# Substitutions in a minibinder against CsrA

CsrA is a bacterial RNA-binding protein that regulates translation. The site modelled here ran along its β-strands, which offered backbone edges and hydrophobic side chains to an 81-residue minibinder.

Target sequence: MLVLSRKVNEKIVIDGGIVLTVVKIEGGQVRIGIEAPGHVKIYREELLVKQTADRHAEPALAGV

Starting binder: GPKIRNVNIIINLKKKEVIAVVPPPKPAPDTRSVFVDFDVNKLPIDPDTGYRTDTVYYIDPDGNTTIIKFILIYEDEPPPQ

The predicted pose of the binder on its target:
Amino acid sequence: MLVLSRKVNEKIVIDGGIVLTVVKIEGGQVRIGIEAPGHVKIYREELLVKQTADRHAEPALAGV
Amino acid sequence: GPKIRNVNIIINLKKKEVIAVVPPPKPAPDTRSVFVDFDVNKLPIDPDTGYRTDTVYYIDPDGNTTIIKFILIYEDEPPPQ
């Protein structure tokens, strides 16, 4: 287990091909860039899965 | 059966720093990019910790799930971990 400190625009690499970047932190807004393999479904209750590739596994939300 | 793992990402809004407790990294080729925007004031407060949090699930076709919890703090120093 590794403890990392990162600044804005620095990457956090997570095993499994997931890369996170804090793109900005401004007042009450945070933007996260997420890079993930195309076959991985990314899911957040309200809306994360607007990119196309999420087909095989059914999301657990709202009739998917 | 499918494996579940947890990753905590602590975002210090005051210092504009991120602390991650992660396994040693290995980047993968052939990735896609998605942006997720957090409005800090709209995130739910985790009753167990008192911090605003958001959770993202990465699920591969085999059902293996990585649960990434973003924990937002507003402090001069991040909590010890």

All structures and outcomes here were computed, and none was tested experimentally. Each mutant was made from, and compared with, the best binder so far, called the working design. Residues belong to the binder unless marked as the target's.

## Gln for Lys26, Phe for Tyr57

With glutamine in place of Lys26 and phenylalanine in place of Tyr57, predicted affinity held steady. Loop residue 26 gained a backbone hydrogen bond to target Gly17. Phe57 kept strand 4's backbone bond to target Tyr43 and packed against target Tyr43 and Glu45. Despite the added contacts, neither substitution was kept.

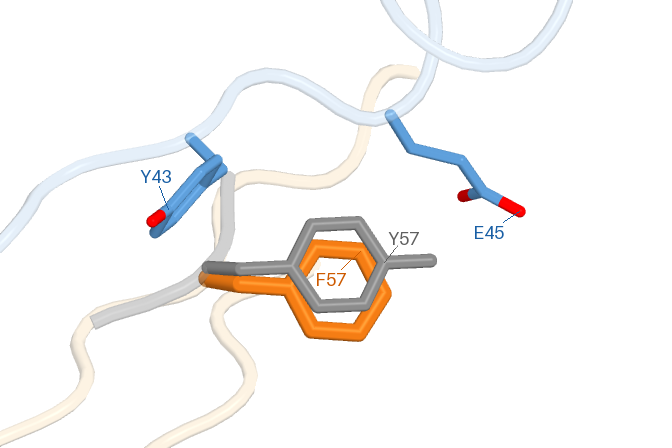
Phenylalanine (orange) in place of Tyr57 (gray), with target Tyr43 and Glu45 (blue). Here and below, any dashes link polar atoms that lie close in one sampled model; the text goes by what most predictions agree on, which may be fewer bonds.

## Gln for Phe35, Phe for Leu72

The binder carrying glutamine in place of Phe35 and phenylalanine in place of Leu72 outperformed the working design in predicted binding. In strand 3, residue 35 still met target Arg31 but left target Gly33. In strand 5, Phe72 reached target Val30, whereas leucine had made no lasting contact.

Elsewhere, Phe38 lost target Val30, Ile11 met target Val22, and Asp39 hydrogen-bonded to target Gln29. The larger ring at 72 may have filled hydrophobic space, but neither substitution was tested alone. Both were carried forward.

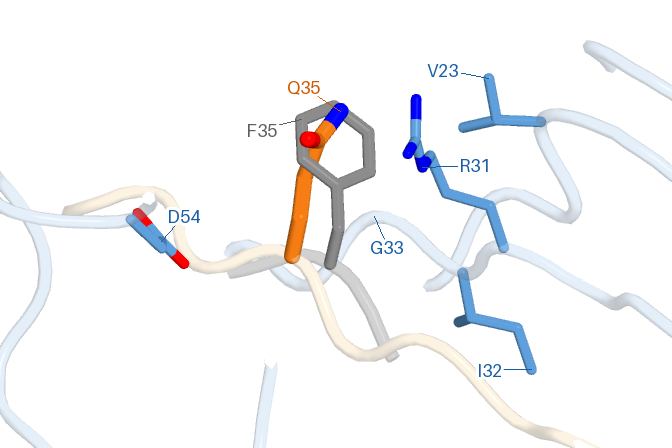
Glutamine in place of Phe35, with target Val23, Arg31, Ile32, Gly33 and Asp54.

## Thr for Pro24

Threonine in place of Pro24 left modelled binding where it was. Either loop residue only grazed target Leu2 and Asp15, so proline stayed.

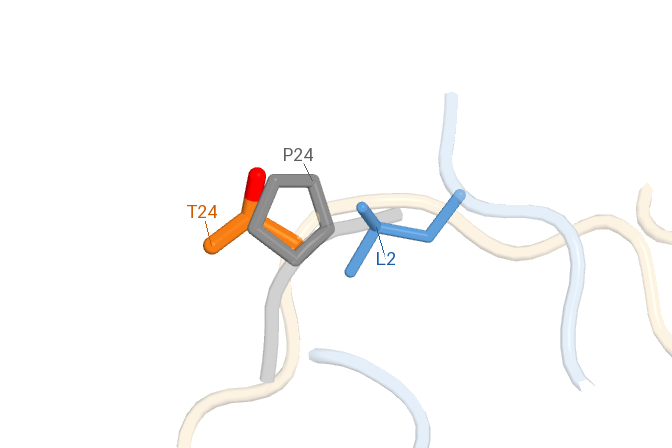
Threonine in place of Pro24, with target Leu2.

## Ser for Thr31

The mutant with serine in place of Thr31 was a comparable predicted hit. Removing a methyl group loosened strand 3's contact with target Ala36, apparently at little cost. Threonine remained.

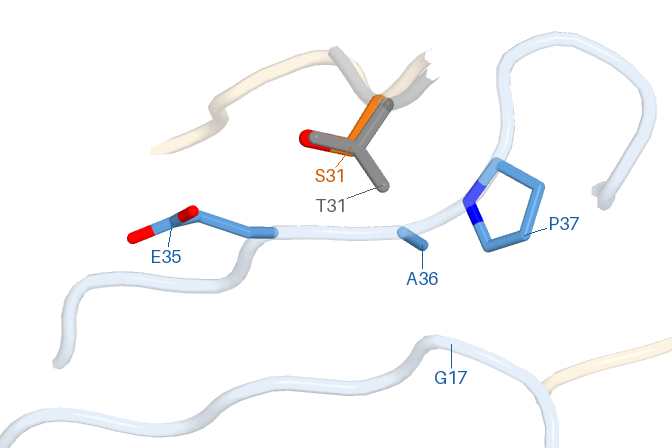
Serine in place of Thr31, with target Gly17, Glu35, Ala36 and Pro37.

## Phe for Thr31, Trp for Ile59

With phenylalanine in place of Thr31 and tryptophan in place of Ile59, computed affinity fell. Residue 31 traded target Ala36 for target Gly17. Trp59 still touched target Tyr43 and reached target Leu61, but lost the backbone hydrogen bond to target Lys41. Added bulk may have disturbed strand pairing, though either substitution could have been responsible. Both were dropped.

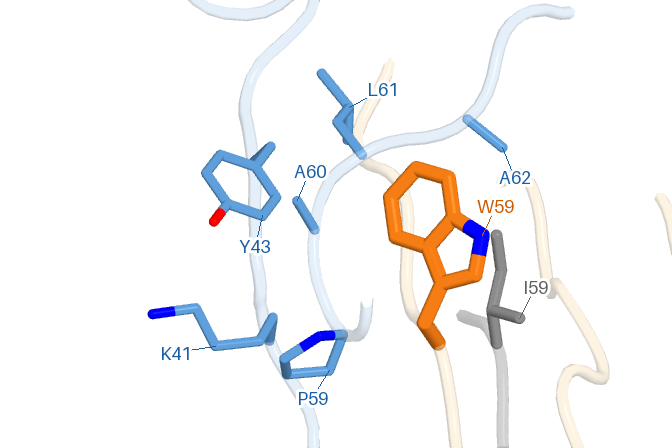
Tryptophan in place of Ile59, with target Lys41, Tyr43 and Pro59 through Ala62.

## Val for Pro44

The binder carrying valine in place of Pro44 matched the working design in predicted binding. The loop proline had rested against target Glu46, while valine found no steady partner, suggesting a dispensable contact. Proline was retained.

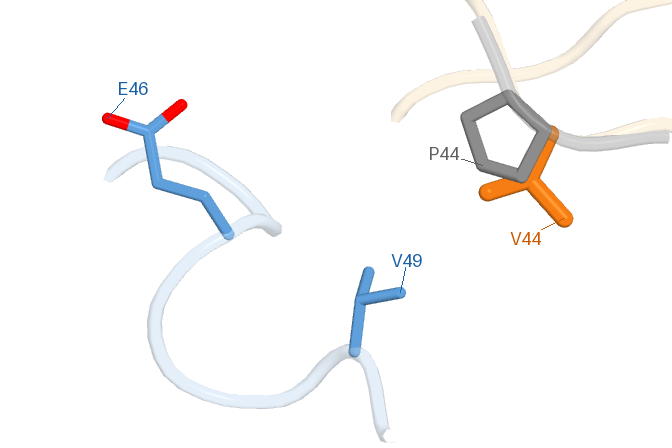
Valine in place of Pro44, with target Glu46 and Val49.

## Gln for Ile19

Glutamine in place of Ile19 left expected binding unchanged. In strand 2, isoleucine had only brushed target Val3 and Leu4, and the polar glutamine brushed just the latter. It was not adopted.

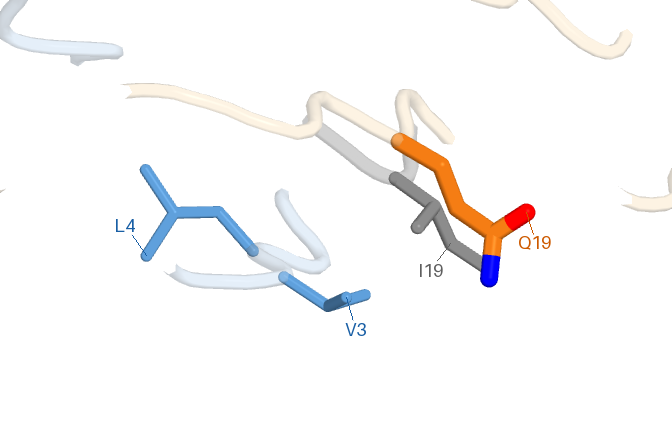
Glutamine in place of Ile19, with target Val3 and Leu4.

## Gly for Pro25

The mutant with glycine in place of Pro25 was a far stronger predicted hit. Glycine gave up most of proline's contact with target Val13, but nearby Pro23 gained packing against target Ile14 and a backbone hydrogen bond to target Asp15. Lys16 also bonded to the backbone of target Ile25.

Glycine permits backbone angles that proline forbids, which may have let the loop settle against the target. This mutant became the working design.

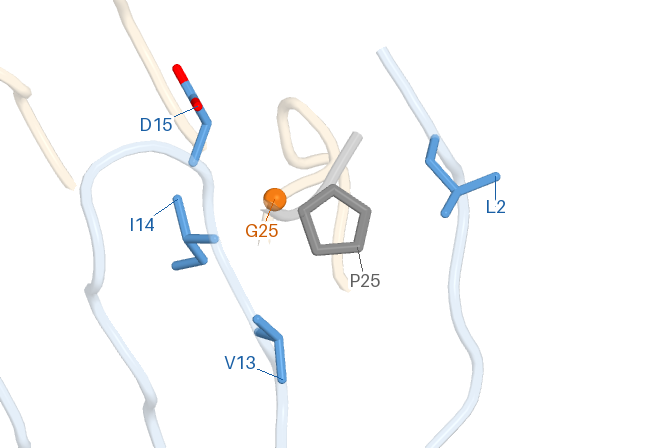
Glycine in place of Pro25, with target Leu2, Val13, Ile14 and Asp15.

## Leu for Ile68, Tyr for Phe70

With leucine in place of Ile68 and tyrosine in place of Phe70, predicted affinity stayed level. In strand 5, residue 68 kept target Leu20 and added target Ile14, while residue 70 kept target Ile32 and lost target Leu20. Gain and loss may have cancelled, and neither substitution was kept.

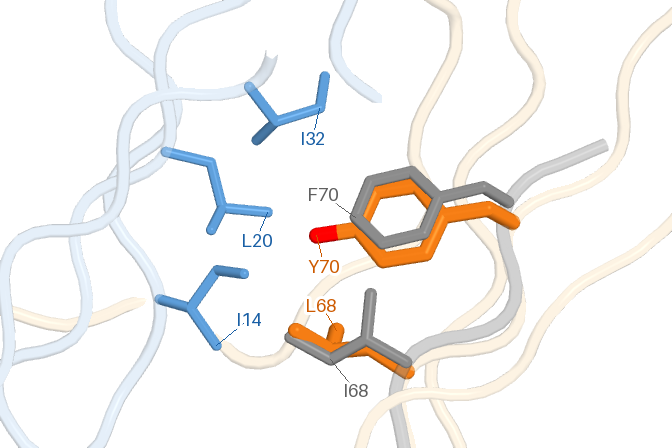
Leucine in place of Ile68 and tyrosine in place of Phe70, with target Ile14, Leu20 and Ile32.

## Leu for Tyr58

The binder carrying leucine in place of Tyr58 surpassed the working design in modelled binding. From strand 4, tyrosine had contacted target Ile18, Ile34, Ala36, Val40 and Ile42. Leucine retained only target Ile18, Val40 and Ile42, so added contact could not explain the gain. A smaller side chain with no hydroxyl to bury perhaps suited this hydrophobic patch. Leucine was carried forward.

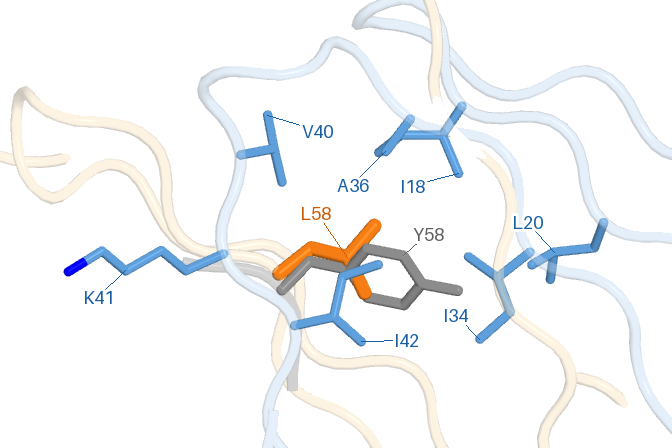
Leucine in place of Tyr58, with target Ile18, Ile34, Ala36, Val40 and Ile42.

## Ile for Ala28, Pro for Asp39

Isoleucine in place of Ala28, with proline in place of Asp39, did not shift predicted binding. Ile28 firmed up the loop's faint contacts with target Gly17 and Pro37, while Pro39 forfeited strand 3's hydrogen bond to target Gln29, possibly an even trade. Both were set aside.

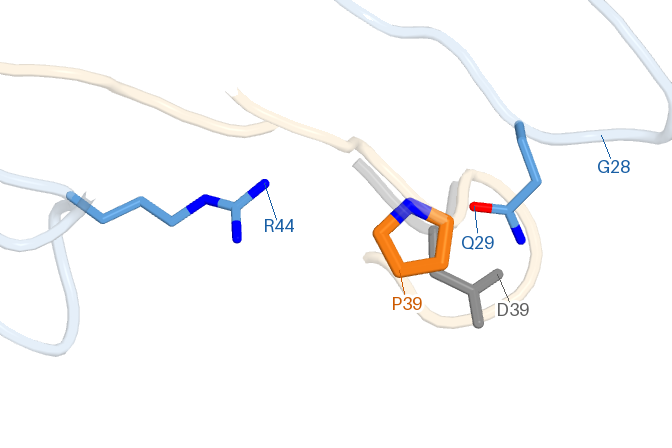
Proline in place of Asp39, with target Gly28, Gln29 and Arg44.

## Asp for Ser33

The mutant with aspartate in place of Ser33 was a similar computed hit. Serine, in strand 3, had skimmed target Ile34 and Glu35. Aspartate put a like charge beside that glutamate without an evident penalty, but serine stayed.

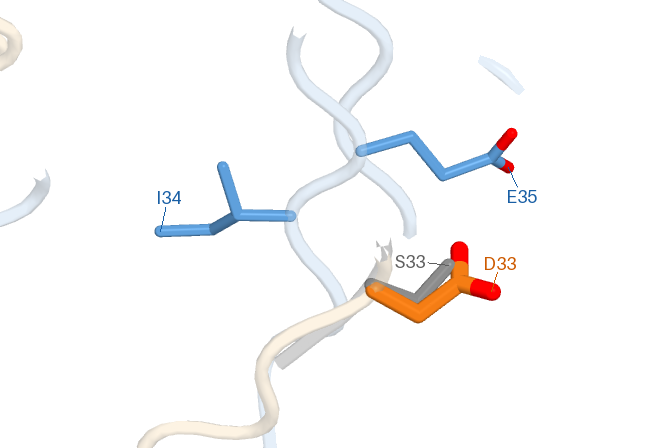
Aspartate in place of Ser33, with target Ile34 and Glu35.

## Lys for Arg32

With lysine in place of Arg32, expected affinity held steady. Both long, positive residues paired with target Ala36 through the backbone and bonded to the backbone of target Val40. Lysine added a bond to target Gly38 without apparent benefit, and arginine remained.

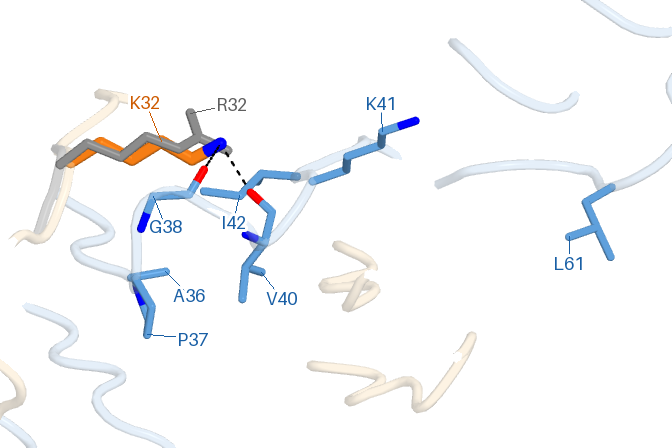
Lysine in place of Arg32, with target Ala36, Gly38 and Val40.

## Asn for Asp39, His for Tyr57

The binder carrying asparagine in place of Asp39 and histidine in place of Tyr57 equalled the working design in predicted binding. These polar replacements preserved the hydrogen bonds to target Gln29, Tyr43 and Glu45, while residue 57 shifted its packing from target Glu45 to target Leu48. Neither was adopted.

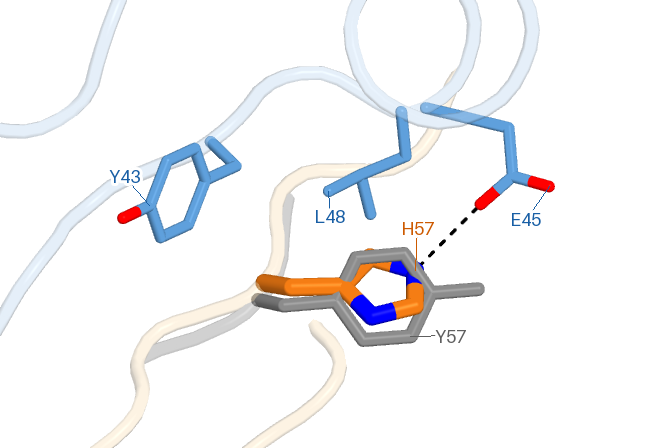
Histidine in place of Tyr57, with target Tyr43, Glu45 and Leu48.

## Glu for Leu13, Leu for Ile19

Glutamate in place of Leu13, with leucine in place of Ile19, shifted modelled binding sharply for the worse. Loop residue Leu13 had lightly touched target Ile25, Gly27 and Val30, a nonpolar surface where glutamate held no contact. Residue 19 moved from target Ser5 to target Asp15, Pro23 lost its backbone bond to that aspartate, and Val21 left target Met1.

This suggested that strand 2 had been displaced, though neither substitution could be singled out. Both were discarded.

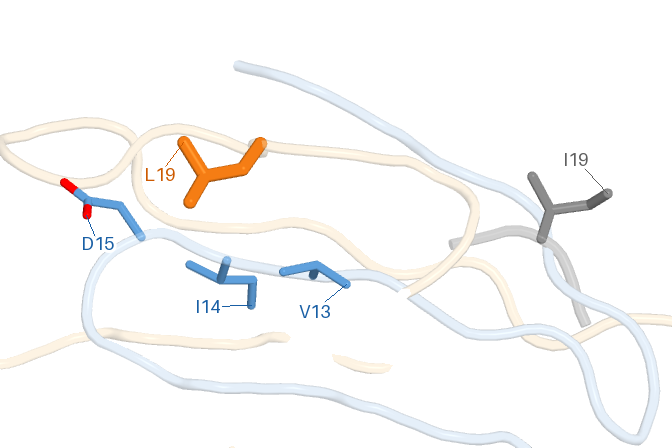
Leucine in place of Ile19, with the old binder laid onto the new pose beside target Val13, Ile14 and Asp15.

## Leu for Ile11

The mutant with leucine in place of Ile11 was a comparable predicted hit. Both isomers packed from strand 1 against target Val22. New contacts of Leu13 with target Ile25 and Phe38 with target Val30 brought no clear advantage, so isoleucine stayed.

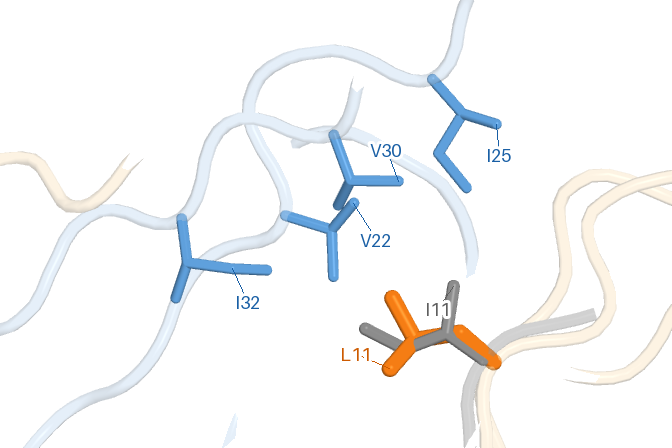
Leucine in place of Ile11, with target Val22, Ile25, Val30 and Ile32.

## The resulting design

The best design combined Gly25, Gln35, Leu58 and Phe72. Its predicted binding was far better than the starting binder's, and its interface was modelled with confidence.

Final binder: GPKIRNVNIIINLKKKEVIAVVPPGKPAPDTRSVQVDFDVNKLPIDPDTGYRTDTVYLIDPDGNTTIIKFIFIYEDEPPPQ

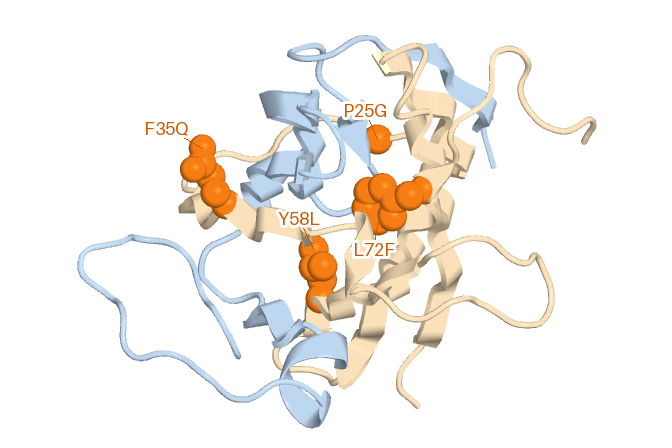
The final complex, with CsrA pale blue, the binder pale orange and side chains that differ from the start as orange spheres.

## What CsrA wanted from a binder

The predictions favored backbone pairing along three stretches: binder residues 18–22 with target 2–6, binder 32–40 with target 28–36, and binder 55–59 with target 41–45. Hydrophobic side chains at 7, 9, 11, 68 and 70 covered the target's nonpolar surface, while Arg5, Asp37 and Asp54 formed salt bridges with target Asp15, Arg31 and Arg44, respectively.

Within that frame, the models preferred flexible glycine at 25, aliphatic leucine at 58, and aromatic Phe72 together with polar Gln35. They tolerated conservative substitutions at 11, 31, 32, 39 and 57. They disfavored bulky aromatics at 31 and 59 together, and especially Glu13 with Leu19. Both pairs cost a backbone hydrogen bond to the target, so preserving those bonds appeared a safer guide than simply adding contacts.